# Designing a minibinder for Rickettsia felis GroES

The target is the co-chaperonin GroES from Rickettsia felis.

Target sequence: MSFKPLHDRIAIKPIEHEEKTKGGIIIPDTAKEKPMQGEIVAVGNGIRNKKGEIHPLELKIGDKVLYGKWAGTEIEIKGEKLIVMKETDVFGIIN

Starting binder sequence: SKFAEFMRQERILLNYIVHLSESRQMRILEKFANQFFNANEISEGERERYRRAMMAQRRAAQAEYDRRLQ

The predicted pose of the binder on its target:
């Protein structure tokens, strides 16, 4: 996939947790509340300062992050849904 | 209601951040609140009510977490 966020933006692939049934029994999704988690799949080059220096992002491709339910903008690239947001909108990296 | 959704989502978030320092928790919660306020068009007059409730829930979650570390 080829998508490059500009400046301080990143692209996140949401991590969807399907609760597989144990023994074929469906467990209702309402019994599990999880925060928005995703994997960084693209990062911008950073912000250029007045001296022309590029300050790269701290987030890297492959980082697992915690982010807000109301953050960012959903886009679709070649059938894949991603969320684009500023690095500063991310709550943190999950190890 | 929007207030109930705010409190529910904060509670979920707290499960993941309560182990961090208070200053880190507050920084994350301010981002969370501002994102919610903008997305849901919460008036300036109501934002203080949301923030106060958010702080109370954080303190309760912190106390619970601290008890489990005994």
């Amino acid at each position: 996939m080829s998508f490059k966020p500009l400046h301080d933006r990143i692209a996140i692939k949401p991590i969807e947790h399907e609760e597989k049934t144990k023994g074929g029994i469906i467990i209702p999704d309402t019994a599990k509340e999880k925060p928005m988690q995703g994997e960084i799949v693209a990062v911008g080059n950073g912000i250029r300062n007045k001296k022309g220096e590029i300050h790269p992002l701290e987030l890297k491709i492959g980082d697992k992050v915690l982010y807000g339910k109301w953050a960012g903008t959903e886009i679709e690239i070649k059938g894949e849904k991603l969320i684009v947001m500023k690095e500063t909108d991310v709550f943190g990296i999950i190890n | 209601s929007k207030f109930a959704e705010f409190m529910r989502q904060e509670r979920i978030l707290l499960n993941y951040i309560v182990h961090l320092s208070e200053s880190r928790q507050m920084r994350i919660l301010e981002k969370f609140a501002n994102q919610f306020f903008n997305a849901n068009e919460i008036s300036e007059g109501e934002r203080e009510r949301y923030r106060r409730a958010m702080m109370a829930q954080r303190r309760a979650a912190q106390a619970e977490y601290d008890r489990r570390l005994q």

All structures and binding effects described here are computed predictions, not measurements.

## Variant 1

Is predicted binding weaker or stronger with Q9→N + L13→Y + Y16→S?

Prediction: Much weaker. All three positions lie on the binder's first helix, where Q9 rests against target W70, L13 against target L66 and F91, and Y16 against target P35. The variant has no reliable placement on GroES. Shortening two side chains while enlarging the one between them may spoil the fit. The starting design is kept.

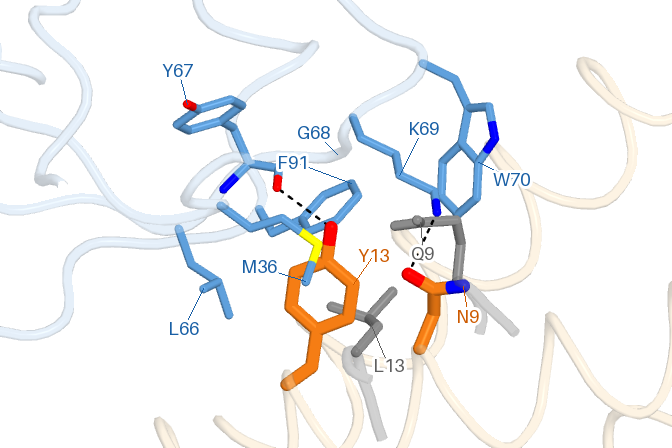
L13→Y + Q9→N, with old side chains in gray, new ones in orange, and target residues including L66, W70 and F91 in blue. Here and below, any dashes link polar atoms that lie close in one sampled model; the text follows the consensus of the predictions, so the two can differ.

## Variant 2

Would you expect Q9→R + Q35→F + F36→Y to be affinity-enhancing, affinity-reducing or neutral?

Prediction: Strongly affinity-reducing. In the starting binder, Q9 and the second helix's F36 touch target W70, while Q35 touches target F91 and hydrogen-bonds to the backbone of target D89. A phenylalanine side chain cannot make that bond, one possible reason no clear binding mode emerges. The mutations are dropped.

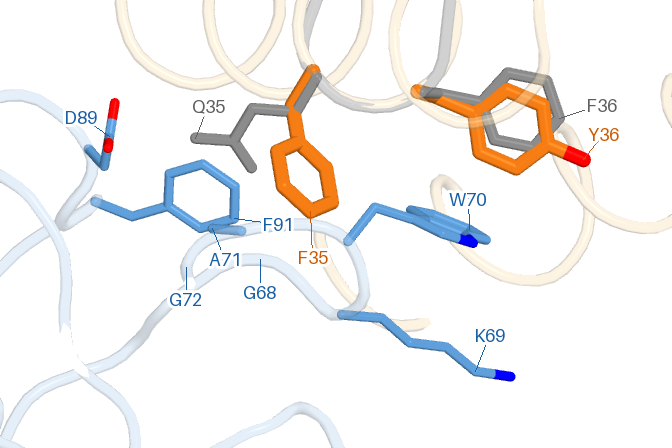
Q35→F + F36→Y, overlaid on the earlier pose near target W70, D89 and F91.

## Variant 3

Does R24→S + F32→M + G45→A hurt or help modelled binding?

Prediction: It helps. On the binder's second helix, M32 lies against target W70 and F91, as F32 did. Nearby, binder K31 gains contact with target D89, and binder Q35 trades target F91 for W70. Positions 24 (second helix) and 45 (third helix) have no lasting target contact before or after.

Flexible methionine may fit the two aromatic rings better, and alanine generally stabilizes a helix more than glycine does, but the contributions cannot be separated. All three mutations carry forward into the best design so far.

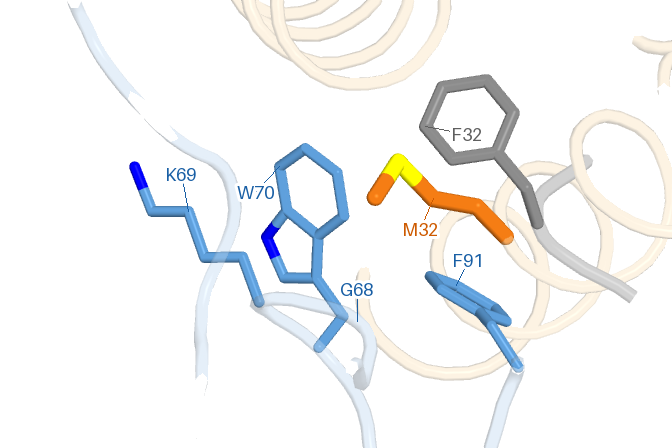
F32→M beside target W70 and F91.

## Variant 4

Weaker or stronger: what is predicted for the binder with I12→Y + Y16→N + M32→F?

Prediction: Far weaker. Binder I12 normally sits against target loop residues E33, K34 and P35, and binder Y16 against target P35 and L66. The variant cannot be placed with confidence. Since F32 already fits against target W70 and F91 in the starting design, the reshaped first helix seems the likelier cause. Variant 3 remains the best design so far.

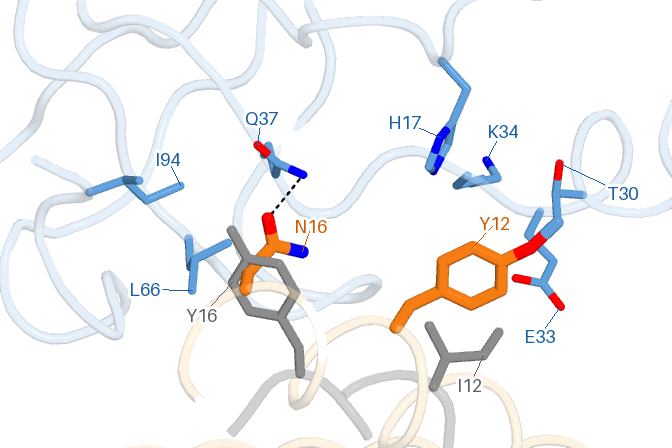
I12→Y + Y16→N near target E33, K34 and L66.

## Variant 5

Does R8→A + L13→M + Y16→Q enhance predicted affinity, reduce it or leave it unchanged?

Prediction: It greatly reduces it. Alanine removes the charge behind binder R8's salt bridge to target E33. The other mutations alter the binder's cover over target P35, where L13 also reaches target F91 and Y16 reaches target L66. Disturbing charge pairing and packing together may explain why no dependable complex appears. The variant is discarded.

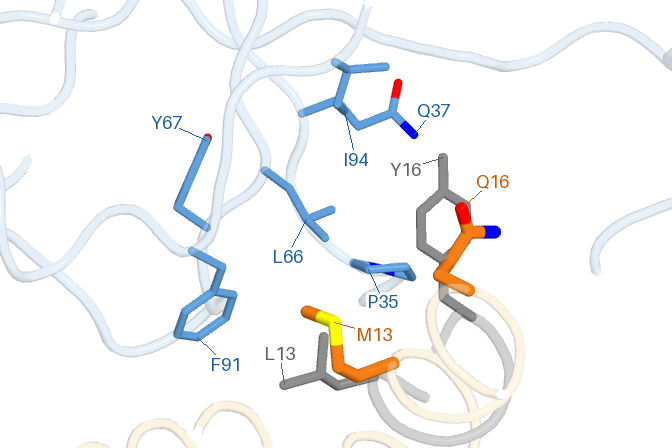
L13→M + Y16→Q near target P35, L66 and F91.

## Variant 6

Is I12→Y + L13→D + F36→Q expected to hurt or help binding?

Prediction: It hurts badly. The binder gives up three hydrophobic side chains: I12 on the target's E33–P35 loop, L13 on target P35 and F91, and F36 on target W70. Aspartate is costly to bury and probably suits position 13 poorly. No convincing binding mode remains, and variant 3 stands.

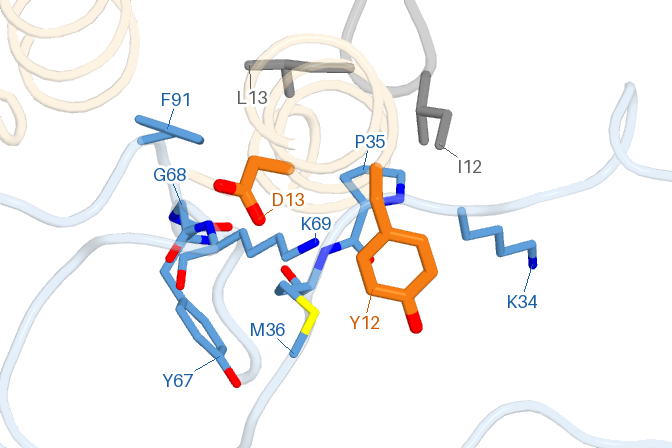
I12→Y + L13→D, superimposed on the earlier pose near target P35, M36 and F91.

## Variant 7

With E5→F + Y16→M + M32→F, is computed binding weaker or stronger?

Prediction: Much weaker. Binder E5, on the first helix, forms a salt bridge with target K69 and touches target W70. Phenylalanine cannot pair with that lysine, and methionine lacks the ring that binder Y16 offers target P35 and L66. Either loss may matter more than restoring F32, though the variant's placement is too uncertain to tell. Nothing carries forward.

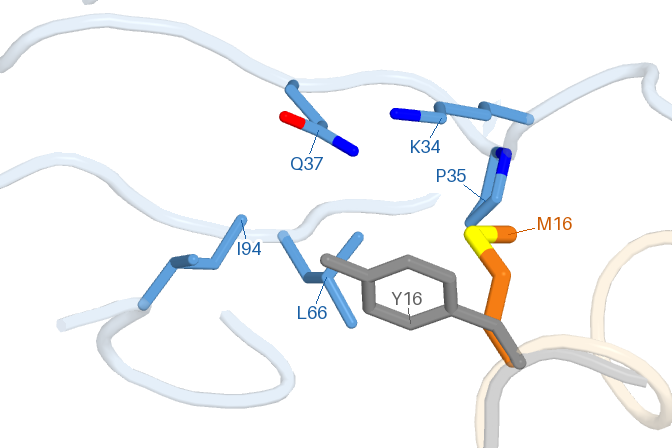
Y16→M, laid over the earlier pose near target P35, Q37 and L66.

## Variant 8

How would you classify the predicted effect of E5→D + I12→Y + M32→F: affinity-enhancing, affinity-reducing or neutral?

Prediction: Sharply affinity-reducing. Aspartate keeps binder E5's charge but may fall short of target K69, while tyrosine may crowd the target loop that binder I12 touches. Position 32 again reverts beside target W70 and F91. With no trustworthy bound structure to distinguish these effects, the cause stays open. Variant 3 is retained.

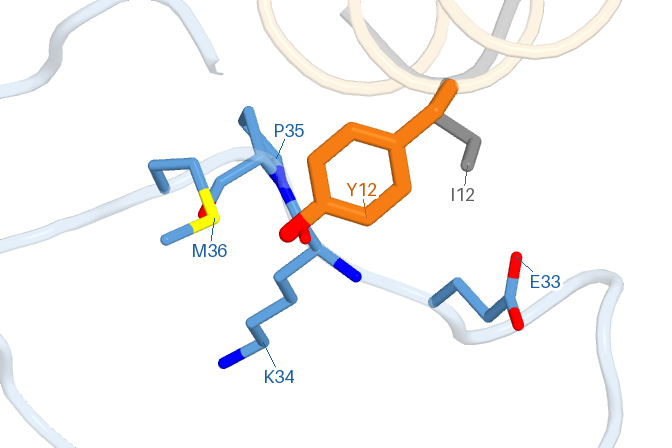
I12→Y, overlaid on the earlier pose beside target E33, K34, P35 and M36.

## Variant 9

Does M32→Y + F36→V + A39→Y hurt or help predicted binding to GroES?

Prediction: It hurts severely. All three second-helix residues contact target W70, and M32 also meets target F91. Two bulky tyrosines and a short, branched valine probably distort the surface that cradles the tryptophan. The variant finds no definite position on the target and is set aside.

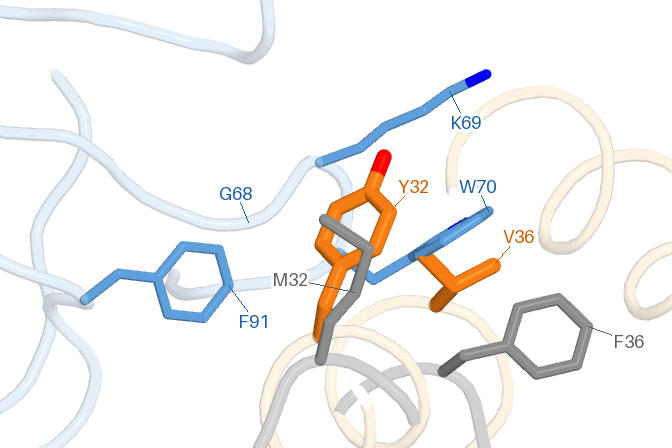
M32→Y + F36→V, superimposed on the earlier pose near target W70 and F91.

## Variant 10

Should we expect weaker or stronger binding from Q35→M + A39→L + N40→R?

Prediction: Far weaker. Binder Q35 touches target W70 and A71 and bonds to the target's D89 backbone. Binder A39 also meets W70, which N40 only grazes. Methionine cannot donate the hydrogen bond, and the larger residues may crowd the ring, although the variant's own contacts are unresolved. Variant 3 stays.

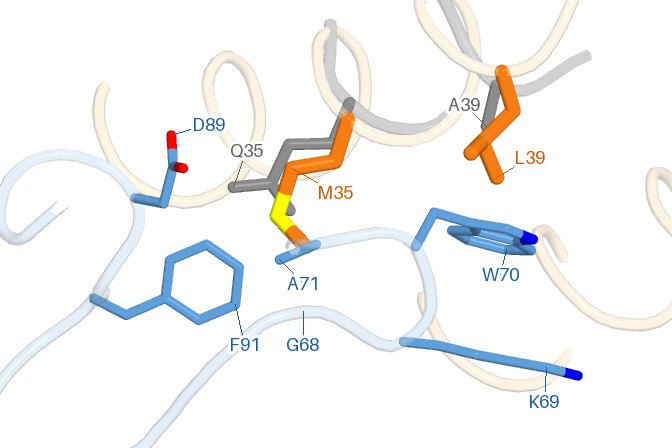
Q35→M + A39→L, laid over the earlier pose near target W70, A71 and D89.

## Variant 11

Is Y16→S + Q35→Y + F36→W modelled as affinity-enhancing, affinity-reducing or neutral?

Prediction: Strongly affinity-reducing. Serine removes the binder ring lying on target P35 and L66, while larger aromatics replace Q35 and F36 beside target W70. A gap on one helix and crowding on the other could explain the lack of a well-defined complex. None of the mutations is kept.

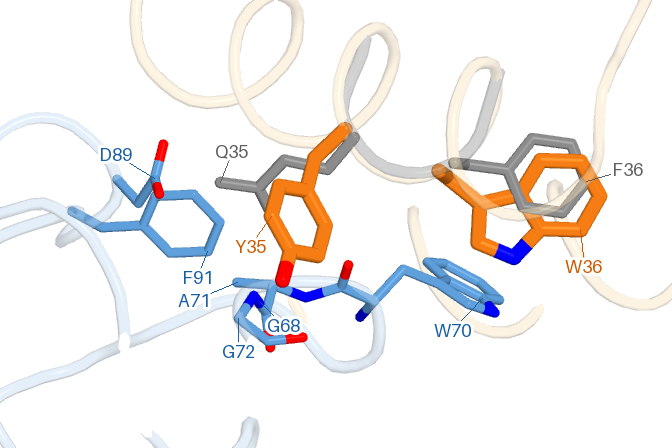
Q35→Y + F36→W, overlaid on the earlier pose near target W70, A71 and D89.

## Variant 12

Would Q9→L + L13→E + F36→V hurt or help computed binding?

Prediction: It hurts greatly. In the best design so far, Q9 contacts target K69 and W70, L13 target P35 and F91, and F36 target W70. Glutamate brings charge to a nonpolar patch and valine offers the tryptophan less surface, either of which may contribute. No secure fit is found, so variant 3 is kept.

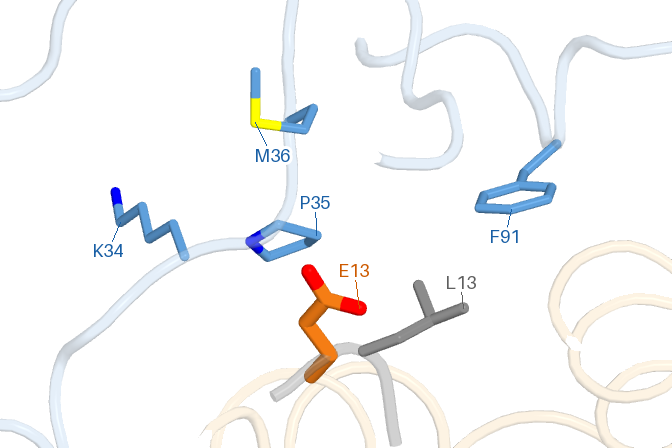
L13→E, superimposed on the earlier pose near target P35, M36 and F91.

## Variant 13

Is the binder with K2→L + I12→R + Y50→I predicted to be weaker or stronger?

Prediction: Stronger. Binder I12 simply rests against target E33, K34 and P35. R12 instead touches target E33 and M36, forms a salt bridge with E33 and hydrogen-bonds to the K34 backbone. Elsewhere, binder F6 gains contact with target W70, binder L13 gains target M36, and binder Y16 shifts from target P35 to Q37.

Arginine's long stem and charged tip plausibly suit this loop. Positions 2 (first helix) and 50 (third helix) make no persistent target contact in either form, but indirect effects cannot be excluded. All three mutations join the best design so far.

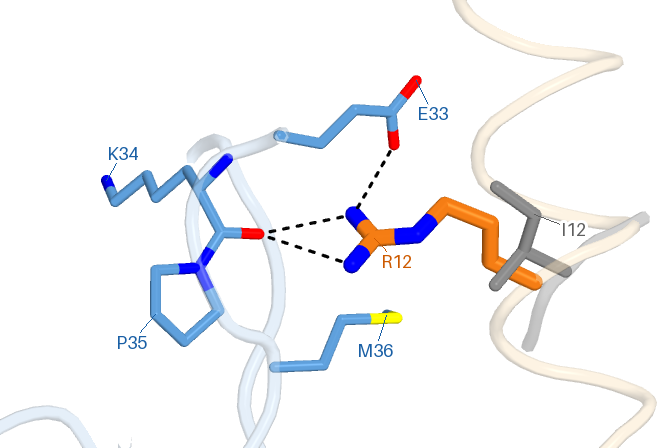
I12→R beside target E33, K34, P35 and M36.

## Variant 14

Is the expected effect of E5→L + K31→M + Q35→K affinity-enhancing, affinity-reducing or neutral?

Prediction: Heavily affinity-reducing. Binder K31 hydrogen-bonds to the target backbone at T88 and V90, and Q35 does so at D89. Methionine cannot replace the first two bonds, lysine may not reproduce the third, and leucine forfeits E5's salt bridge to target K69. These polar losses may be why the bound arrangement becomes uncertain. Variant 13 stands.

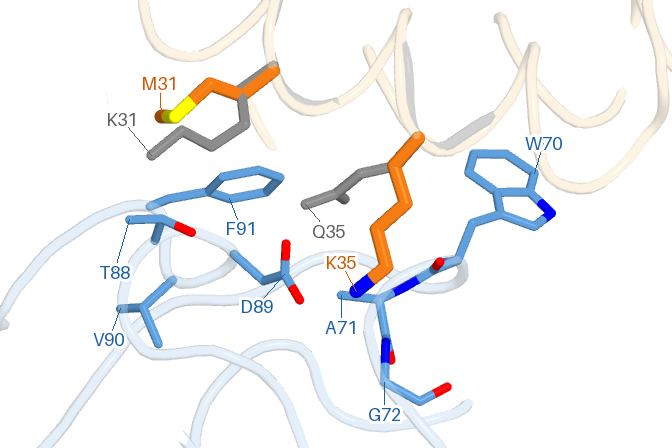
K31→M + Q35→K, laid over the earlier pose near target T88, D89 and V90.

## Variant 15

Does E5→M + R12→G + A39→D hurt or help modelled binding?

Prediction: It hurts a great deal. The binder loses the side chains that pair with target K69 and E33, and gains a charge where A39 meets target W70. Glycine may also loosen the first helix. No credible complex results, and the mutations are dropped.

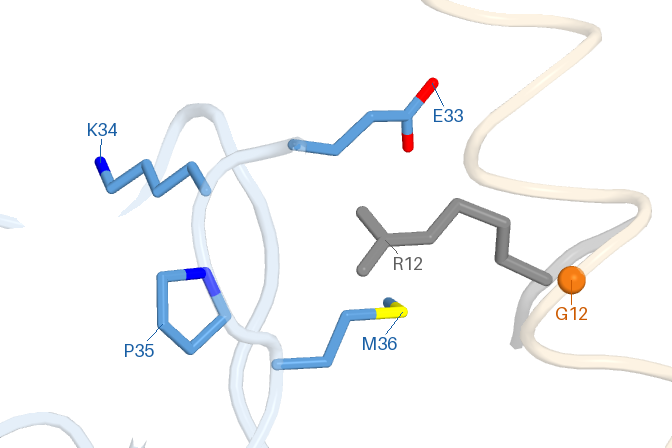
R12→G, overlaid on the earlier pose beside target E33, K34 and M36.

## Variant 16

Weaker or stronger: how does predicted binding change with F6→Y + K31→T + F36→W?

Prediction: Much weaker. Binder F6 and F36 both touch target W70, where larger aromatics may not fit. Threonine is probably too short to reach the target's T88 and V90 backbone as K31 does. The variant lacks a reliable placement, leaving variant 13 the best design so far.

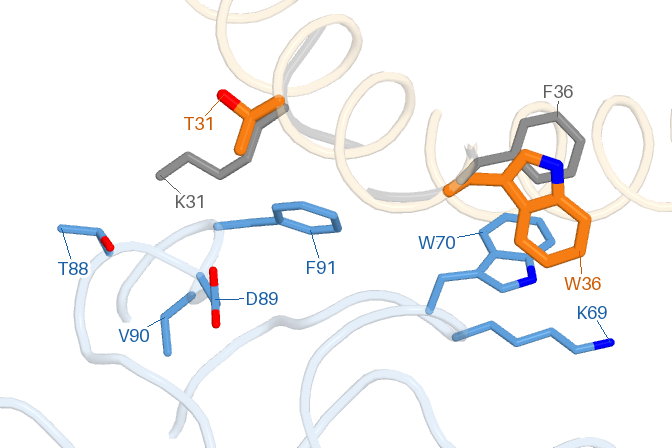
K31→T + F36→W, superimposed on the earlier pose near target W70, T88 and V90.

## Variant 17

Does R8→V + L13→F + I28→A enhance computed affinity, reduce it or do neither?

Prediction: It reduces it steeply. Binder R8 no longer holds a consistent target contact, so contacts explain little there. Binder L13 meets target M36, L66 and F91, and I28 reaches F91 from the second helix. Enlarging one and trimming the other may upset this packing, though the new contacts cannot be established. The variant is discarded.

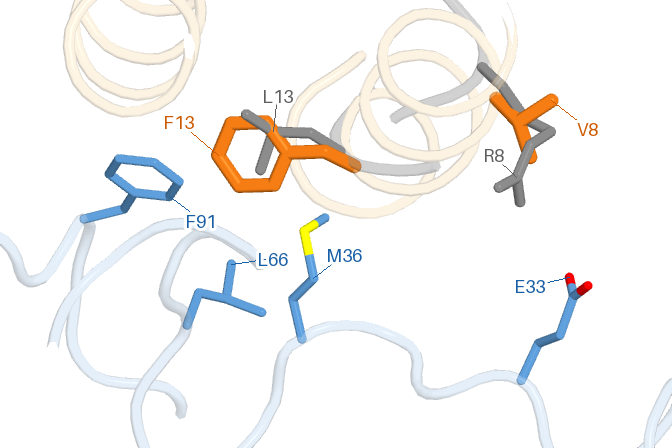
L13→F + R8→V near target E33, M36, L66 and F91.

## Variant 18

Is E5→L + R12→E + F36→R predicted to hurt or help binding?

Prediction: It hurts severely. Glutamate at binder position 12 probably repels target E33, leucine cannot keep E5's salt bridge to target K69, and a charged chain replaces the ring beside target W70. No clear binding mode survives, and nothing carries forward.

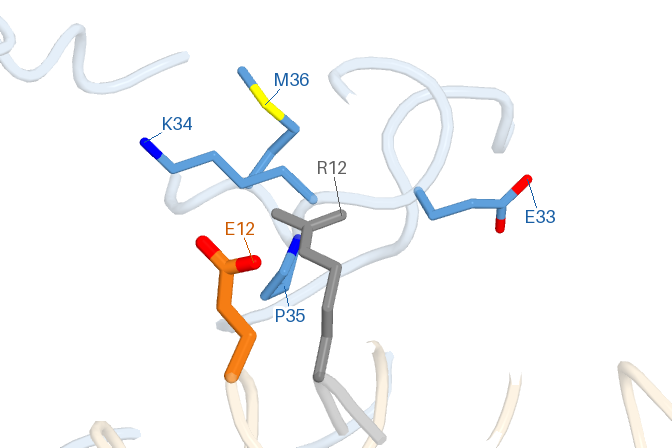
R12→E, laid over the earlier pose beside target E33, K34 and M36.

## The final design

The best design overall is variant 13, which combines R24→S + F32→M + G45→A with K2→L + I12→R + Y50→I. It is predicted to bind far better than the starting design, with a confidently modelled interface.

Final sequence: SLFAEFMRQERRLLNYIVHLSESSQMRILEKMANQFFNANEISEAERERIRRAMMAQRRAAQAEYDRRLQ

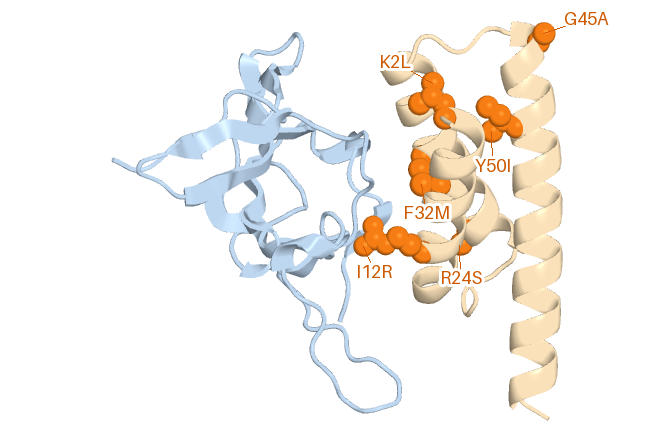
The whole final complex, with the target in pale blue, the binder in pale orange and side chains that differ from the start as orange spheres.

## What this target wants from a binder

The predictions favor close packing around target W70 and F91. Binder E5, F6, Q9, M32, Q35, F36 and A39 surround the tryptophan, with phenylalanines at 6 and 36, flexible methionine at 32 and a small residue at 39. Nonpolar L13, I28 and M32 cover target F91. Binder Y16 lays its ring against target M36 and L66 and hydrogen-bonds to target Q37.

They also favor polar side chains with enough reach: glutamate at 5 for target K69, arginine at 12 for target E33 and the K34 backbone, and lysine at 31 and glutamine at 35 for the target's T88–V90 backbone.

Every variant changes three residues, so preferences at single positions are inferences. With that caution, the predictions favor avoiding acidic or aromatic residues at 13, tyrosine, glycine or glutamate at 12, loss of the ring at 16, replacement of F36, bulk or charge at 39, and changes to the polar anchors at 5, 31 and 35.